# Mutating a minibinder against Chlamydia caviae NrdR

The starting design is a helical minibinder of 91 residues. It rests its second, third and fourth helices, along with nearby loops, against a largely helical surface of its target, the transcriptional repressor NrdR from Chlamydia caviae.

Target sequence: MQCPFCNHGELKVIDSRNAPEANAIKRRRECLNCGQRFTTFETVELTLQVLKRDGRYENFQESKLINGLNAASSHTRIGQDQVHAIASNVKSELLGKQNREISTKEIGELVMKYLKKADMIAYIRFACVYRRFKDVGELMEVLLSATPDMEK

Starting binder: SRAAEIERRADRIEREYDARFGPTDAVDRIIGVSLAAAAESRDARLRRVGEVLFAQHAHDLATYDPRDARLPDATPEQLRAHREFLRPVLA

Predicted complex (target, then binder):
């Protein structure tokens, strides 16, 4: 980063604060060459790419995740607050991964993890939509994993 | 034969489900029929899951907004694959 007044590269940060309305860190800087002060904003850029089944890439969009959750949960007890909470948790886990590319399968598995805690019917419904019925054992596994803990 | 009995039970469960709820999308039907079959399982854990979750499923279907998006009907391939699931559940 260079000073916008004299193009010198040596700058110091003299103040930092959150700018929540812009999802940014607002920093006040001073040029060590000319002494001029100016403000910069540091923002988060999402670098996640979703690999679609047809081989295309697209940017991860939380709105598409929420739409898929709504489709899976619309016939269940899952409310909008829970949909948004699950979407936020999934997004946070995806951003914490080392991979720059995320498959729809990986997204689906994370969604199912959170849905299982929230509502078993929504969990089963989502698994049916995302895994498609190619394997009887897969559906059996989903149902057995939904079995309530009986011993405690 | 036992295989024939399992097929008759699967057929009955599907007919009773469709009669009770009418045409539902593939996912709702597969879930409901699977849970109904689980409720008739010899495995006590599956029976409990089937009974509890079928009641929840039936309630949810009775109370959801009918304007919600409808998924496609089941294909013959999906129905064949789903019947493969019902057999071990009812065995």
């Amino acid at each position: 980063m260079q000073c916008p007044f004299c193009n010198h590269g040596e700058l110091k940060v003299i103040d930092s604060r959150n700018a929540p309305e812009a999802n940014a860190i607002k920093r006040r800087r001073e040029c060590l060459n000319c002494g001029q002060r100016f403000t910069t904003f540091e923002t988060v850029e999402l670098t996640l790419q979703v690999l679609k089944r047809d081989g295309r890439y697209e940017n991860f969009q939380e709105s598409k995740l929420i739409n898929g959750l709504n489709a899976a949960s619309s016939h269940t007890r899952i409310g909008q607050d829970q949909v948004h909470a699950i979407a936020s948790n999934v997004k946070s886990e995806l951003l914490g991964k080392q991979n720059r590319e995320i498959s729809t399968k990986e997204i689906g598995e994370l969604v199912m993890k959170y849905l299982k805690k929230a509502d078993m019917i929504a969990y089963i419904r989502f698994a049916c939509v995302y895994r498609r019925f190619k394997d009887v054992g897969e559906l059996m596994e989903v149902l057995l994993s939904a079995t309530p803990d009986m011993e405690k | 034969s036992r295989a024939a009995e399992i097929e008759r039970r699967a057929d009955r469960i599907e007919r009773e489900y469709d009669a009770r709820f009418g045409p539902t999308d593939a996912v709702d039907r597969i879930i409901g029929v699977s849970l109904a079959a689980a409720a008739e399982s010899r495995d006590a854990r599956l029976r409990r899951v089937g009974e509890v979750l079928f009641a929840q499923h039936a309630h949810d279907l009775a109370t959801y907004d009918p304007r919600d998006a409808r998924l496609p009907d089941a294909t013959p391939e999906q129905l064949r694959a789903h019947r493969e699931f019902l057999r071990p559940v009812l065995a």

On the polar side of the interface, binder Asp25 and Asp28 form salt bridges with target Arg125, binder Asp60 pairs with target Arg77, and binder Tyr64 leans against target His75. On the greasier side, binder Leu53 meets target Met120 and Ile121, while binder Phe85 sits among target Val136, Leu139, Met140 and Leu143.

Nothing here is measured; every structure and outcome is a computed prediction. Each step mutates the template, meaning the best design so far, and is judged against it.

1. How would p.Asp28Glu, p.Gln56Trp, p.Leu71Tyr and p.Ala81Val together change the binder's engagement with the target? They are predicted to weaken it greatly. In the template, binder Asp28 bonds with target His75 and Arg125, and binder Gln56 hydrogen-bonds to target Asp119, while binder Leu71 and Ala81 only graze the surface. All four side chains grow, and the mutant cannot be placed reliably. Crowding is plausible, but no single mutation can be blamed, and none is kept.

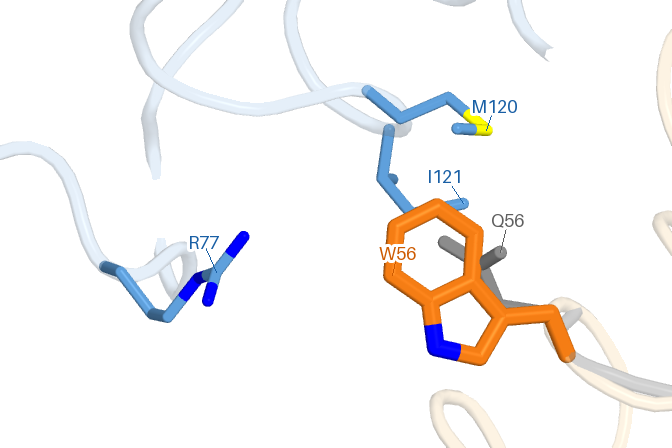
Binder p.Gln56Trp near target Arg77, Met120 and Ile121, with the old binder laid onto the new pose, the old side chain gray, the new one orange and target residues blue. The close-ups each come from a single predicted structure, whose polar contacts are dashed; only those that persist from model to model count as bonds in the text.

2. What's p.Val49Leu likely to do to binding? Likely diminish it, according to the prediction. Binder Val49, on helix 3, rests against target Thr147. Leucine is similarly hydrophobic but reaches farther. The resulting pose is too uncertain for contacts to explain the loss, and the template stays.

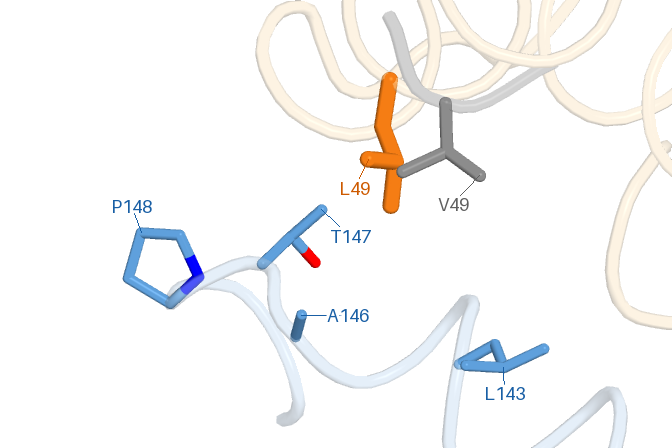
Binder p.Val49Leu beside target Leu143, Ala146, Thr147 and Pro148.

3. Is p.Leu35Tyr a good idea or a bad idea for binding? A bad one; predicted binding drops sharply. Binder Leu35, on helix 2, only brushes target Ile121 and Leu143, and with tyrosine no dependable pose emerges. A bulky ring with a polar tip may fit poorly beside these hydrophobic residues. Leucine stays.

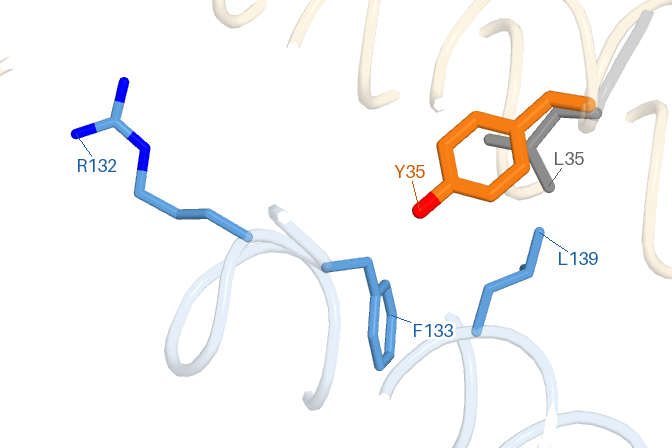
Binder p.Leu35Tyr near target Arg132, Phe133 and Leu139, with the old binder overlaid on the new pose.

4. Relative to the template, would p.Asp65Pro be expected to raise or lower binding? Raise it, and by a large predicted margin. Binder Asp65 sits in a loop without a lasting target contact, whereas Pro65 makes a backbone-to-backbone hydrogen bond with target His75. The backbone of binder Tyr64 also gains a bond to that histidine, although binder Asp28 loses its own. Proline restricts backbone motion, so it may hold the loop in a suitable shape. This becomes the template.

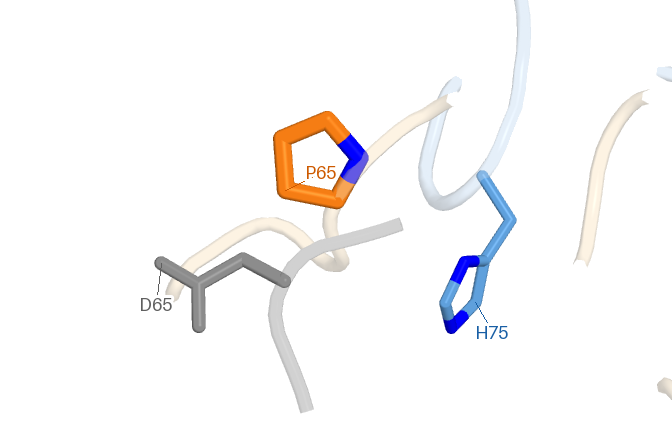
Binder p.Asp65Pro beside target His75.

5. Do p.Ile31Val, p.Val49Leu, p.Leu61Lys and p.Ala69Asp cost us anything in binding? No, together they bring a predicted gain. The pose shifts, and binder residue 31 trades target Ile124 for Cys128 while staying against Arg125. Binder Leu49 leaves target Thr147 for the greasier Leu143 and Leu144, keeping Met150. Binder residue 61 still touches target His75, and binder residue 69 lets go of target Asn70 and Ala71. All four carry forward, with the credit unassigned. Leu49 alone fares worse in step 2, so either its setting matters or the other mutations outweigh it.

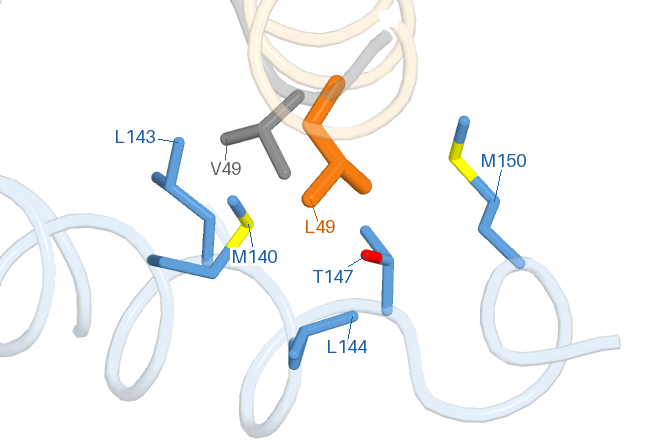
Binder p.Val49Leu among target Met140, Leu143, Leu144, Thr147 and Met150, with the old binder overlaid on the new pose.

6. Gain, loss or no change from p.Tyr64Leu? Probably a loss, though the prediction leaves some doubt. Like tyrosine, binder Leu64 touches target His75, Thr76 and Arg77 and keeps the backbone bond to the histidine. The pose moves, however, and binder Asp28 loses its salt bridge with target Arg125. The broad ring may seat this loop better, and tyrosine is retained.

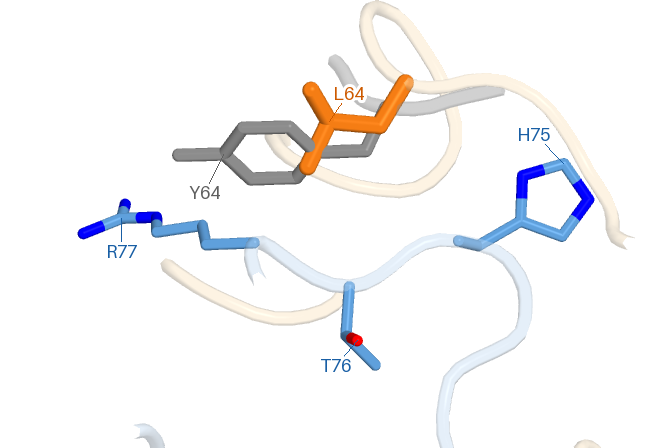
Binder p.Tyr64Leu against target His75, Thr76 and Arg77.

7. How would p.Leu49Ile change engagement with the target? It leaves predicted engagement about the same. Binder residue 49 exchanges target Leu143, Leu144 and Met150 for Pro148 as the pose shifts. Binder Asp28 again loses its salt bridge, but binder Ile30 and Val31 pick up target Phe133 and Ile124 respectively, which may compensate. The template keeps leucine.

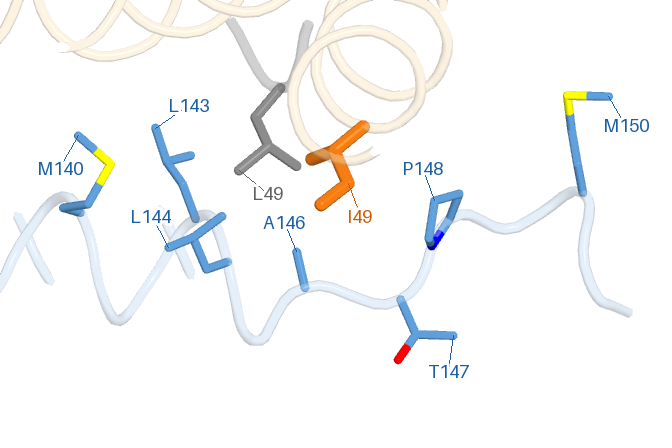
Binder p.Leu49Ile with target residues including Leu143, Leu144, Pro148 and Met150.

8. What's p.Phe85Trp likely to do to binding? It is expected to diminish it slightly. In the template, binder Phe85 on helix 4 lies against target Phe133 and Leu139. Tryptophan instead meets target Gly137 and Met140, hydrogen-bonding to the glycine's backbone. The binder repositions, and its Leu49 loses target Leu143. The new bond may not repay the disturbed packing, and phenylalanine stays.

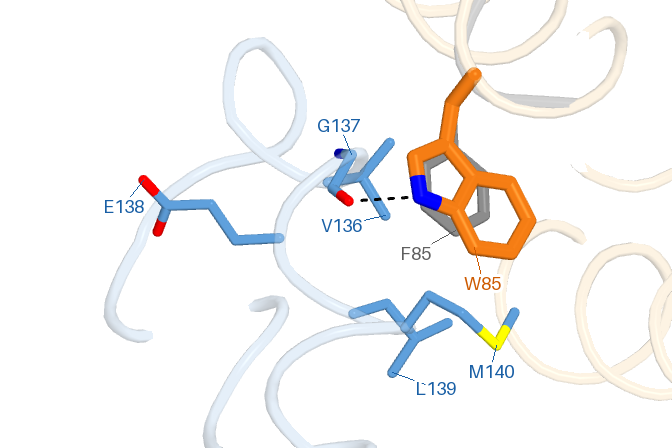
Binder p.Phe85Trp beside target Val136 through Met140, with the old binder overlaid on the new pose.

9. And p.His57Tyr: good idea or bad idea? Good, modestly; predicted affinity rises slightly. Binder His57, on helix 3, only skims target Ile121 and Arg125, while Tyr57 settles against the isoleucine, plausibly because its larger ring offers more nonpolar surface. Binder Lys61 also gains a hydrogen bond to target His75. Tyr57 joins the template.

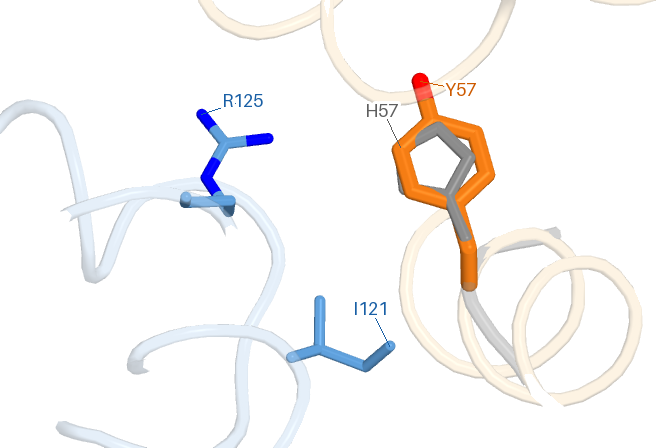
Binder p.His57Tyr beside target Ile121 and Arg125.

10. Compared with the template, should p.Tyr64Ala raise or lower binding? Lower it, the prediction says. Binder Ala64 still touches target His75 and Thr76 but no longer reaches Arg77. The backbone bonds from binder residues 64 and 65 to target His75 both disappear, though binder Thr24 and Asp25 gain bonds to it. Together with step 6, this suggests that a large side chain helps position the loop's backbone. Tyrosine stays.

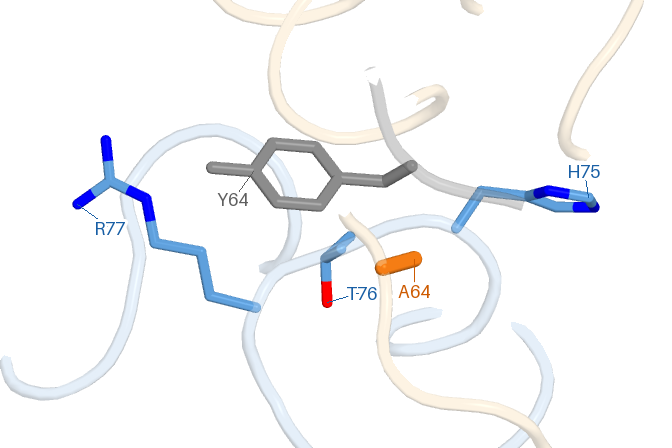
Binder p.Tyr64Ala near target His75, Thr76 and Arg77.

11. Does p.Asp28Tyr cost us anything? Yes, a great deal of predicted binding. Binder Asp28, on helix 2, pairs its negative charge with target Arg125. Tyrosine touches that arginine and target His75 but cannot form a salt bridge, and the pose shifts. Since step 7 loses the bridge without clear harm, the ring's bulk probably matters alongside the missing charge. The mutation is dropped.

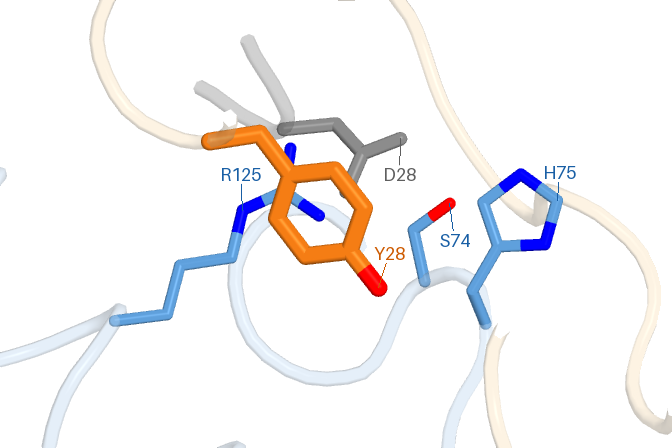
Binder p.Asp28Tyr near target Ser74, His75 and Arg125.

12. Gain, loss or no change from p.Val52Phe? Essentially no change in computed binding. Binder Val52, on helix 3, touches target Met150, and phenylalanine adds target Met120 and Thr147. Losses elsewhere, including the hydrogen bond from binder Lys61 to target His75, may cancel the extra packing. Valine remains.

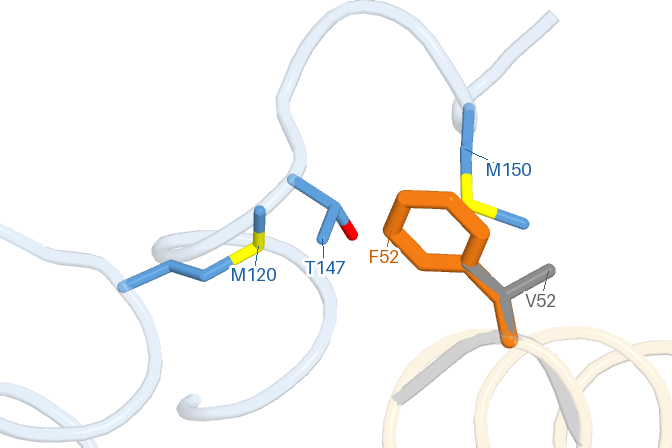
Binder p.Val52Phe among target Met120, Thr147 and Met150.

13. How would p.Val52Arg change engagement? Modelled engagement stays about level. Binder Arg52 keeps valine's contact with target Met150, reaches Thr147 and forms a salt bridge with Asp149. These residues lie near the target's C-terminus, where flexibility could make added contacts worth little, as with phenylalanine. The template is unchanged.

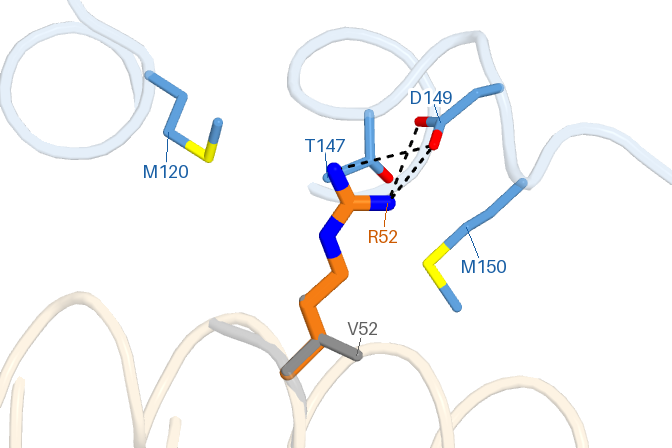
Binder p.Val52Arg among target Met120, Thr147, Asp149 and Met150.

14. What's p.Pro88Val likely to do to binding? The prediction is that it enhances it. Both binder residues touch target Val136, so that contact alone does not explain the gain. Valine restores a backbone hydrogen-bond donor, which may let helix 4 sit more comfortably. In the shifted pose, binder Ile30 meets target Phe133 and binder Gln56 regains its bond to target Asp119, while some packing is lost elsewhere. Val88 carries forward.

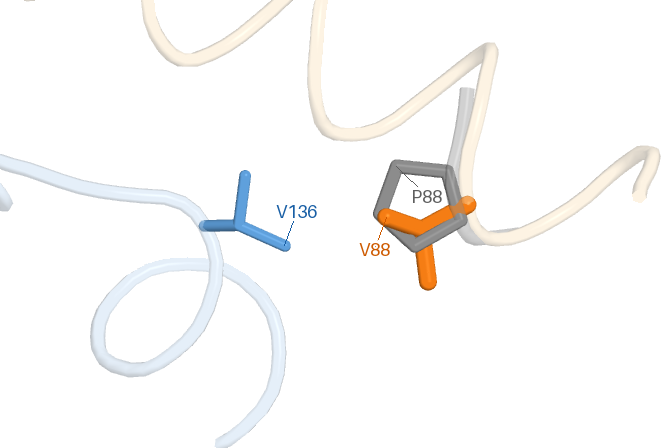
Binder p.Pro88Val beside target Val136, with the old binder overlaid on the new pose.

15. Is p.Lys61Arg a good idea or a bad one? Neither, really; predicted binding holds steady. Binder Lys61, on helix 3, rests against target His75, and arginine adds a hydrogen bond to it. Both put a positive charge near target Arg125, so any repulsion presumably persists. Lysine stays.

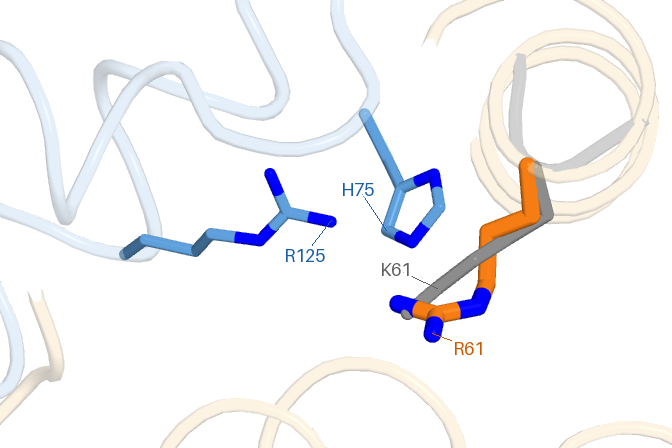
Binder p.Lys61Arg near target His75 and Arg125.

The best design is the template from step 14, which is predicted to be far better than the start and has a confidently modelled interface. It carries p.Ile31Val, p.Val49Leu, p.His57Tyr, p.Leu61Lys, p.Asp65Pro, p.Ala69Asp and p.Pro88Val.

Final binder: SRAAEIERRADRIEREYDARFGPTDAVDRIVGVSLAAAAESRDARLRRLGEVLFAQYAHDKATYPPRDDRLPDATPEQLRAHREFLRVVLA

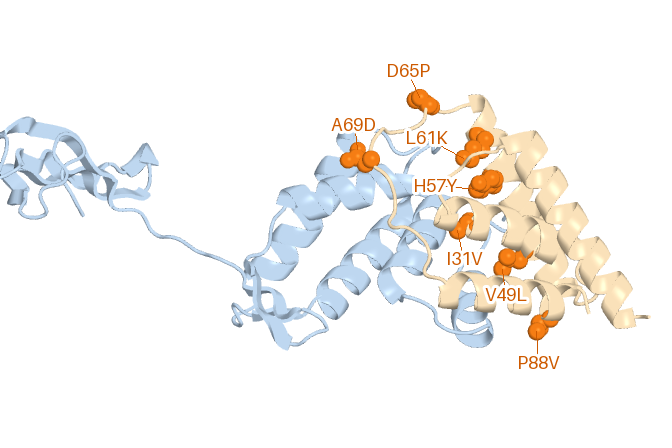
The whole final complex, with the target pale blue, the binder pale orange and side chains that differ from the start as orange spheres.

So what does NrdR want from a binder? The predictions favor, above all, a loop whose backbone bonds to target His75, with proline at binder position 65 and a large side chain, probably best tyrosine, at 64. They also favor a small, acidic aspartate at binder position 28, facing target Arg125, and the best design retains the hydrogen bond from binder Gln56 to target Asp119.

Around these polar contacts, the favored design relies on hydrophobic packing. Binder Val27, Ile30 and Val31 cover target Val129, Phe133 and Ile124, while binder Leu53 and Tyr57 meet target Met120 and Ile121. On binder helix 4, phenylalanine at 85 and valine rather than proline at 88 suit the patch around target Val136.

The predictions argue against tyrosine at binder positions 28 and 35, alanine at 64 and, more mildly, tryptophan at 85. Extra contacts from larger side chains at 52 or 61 bring no clear predicted benefit.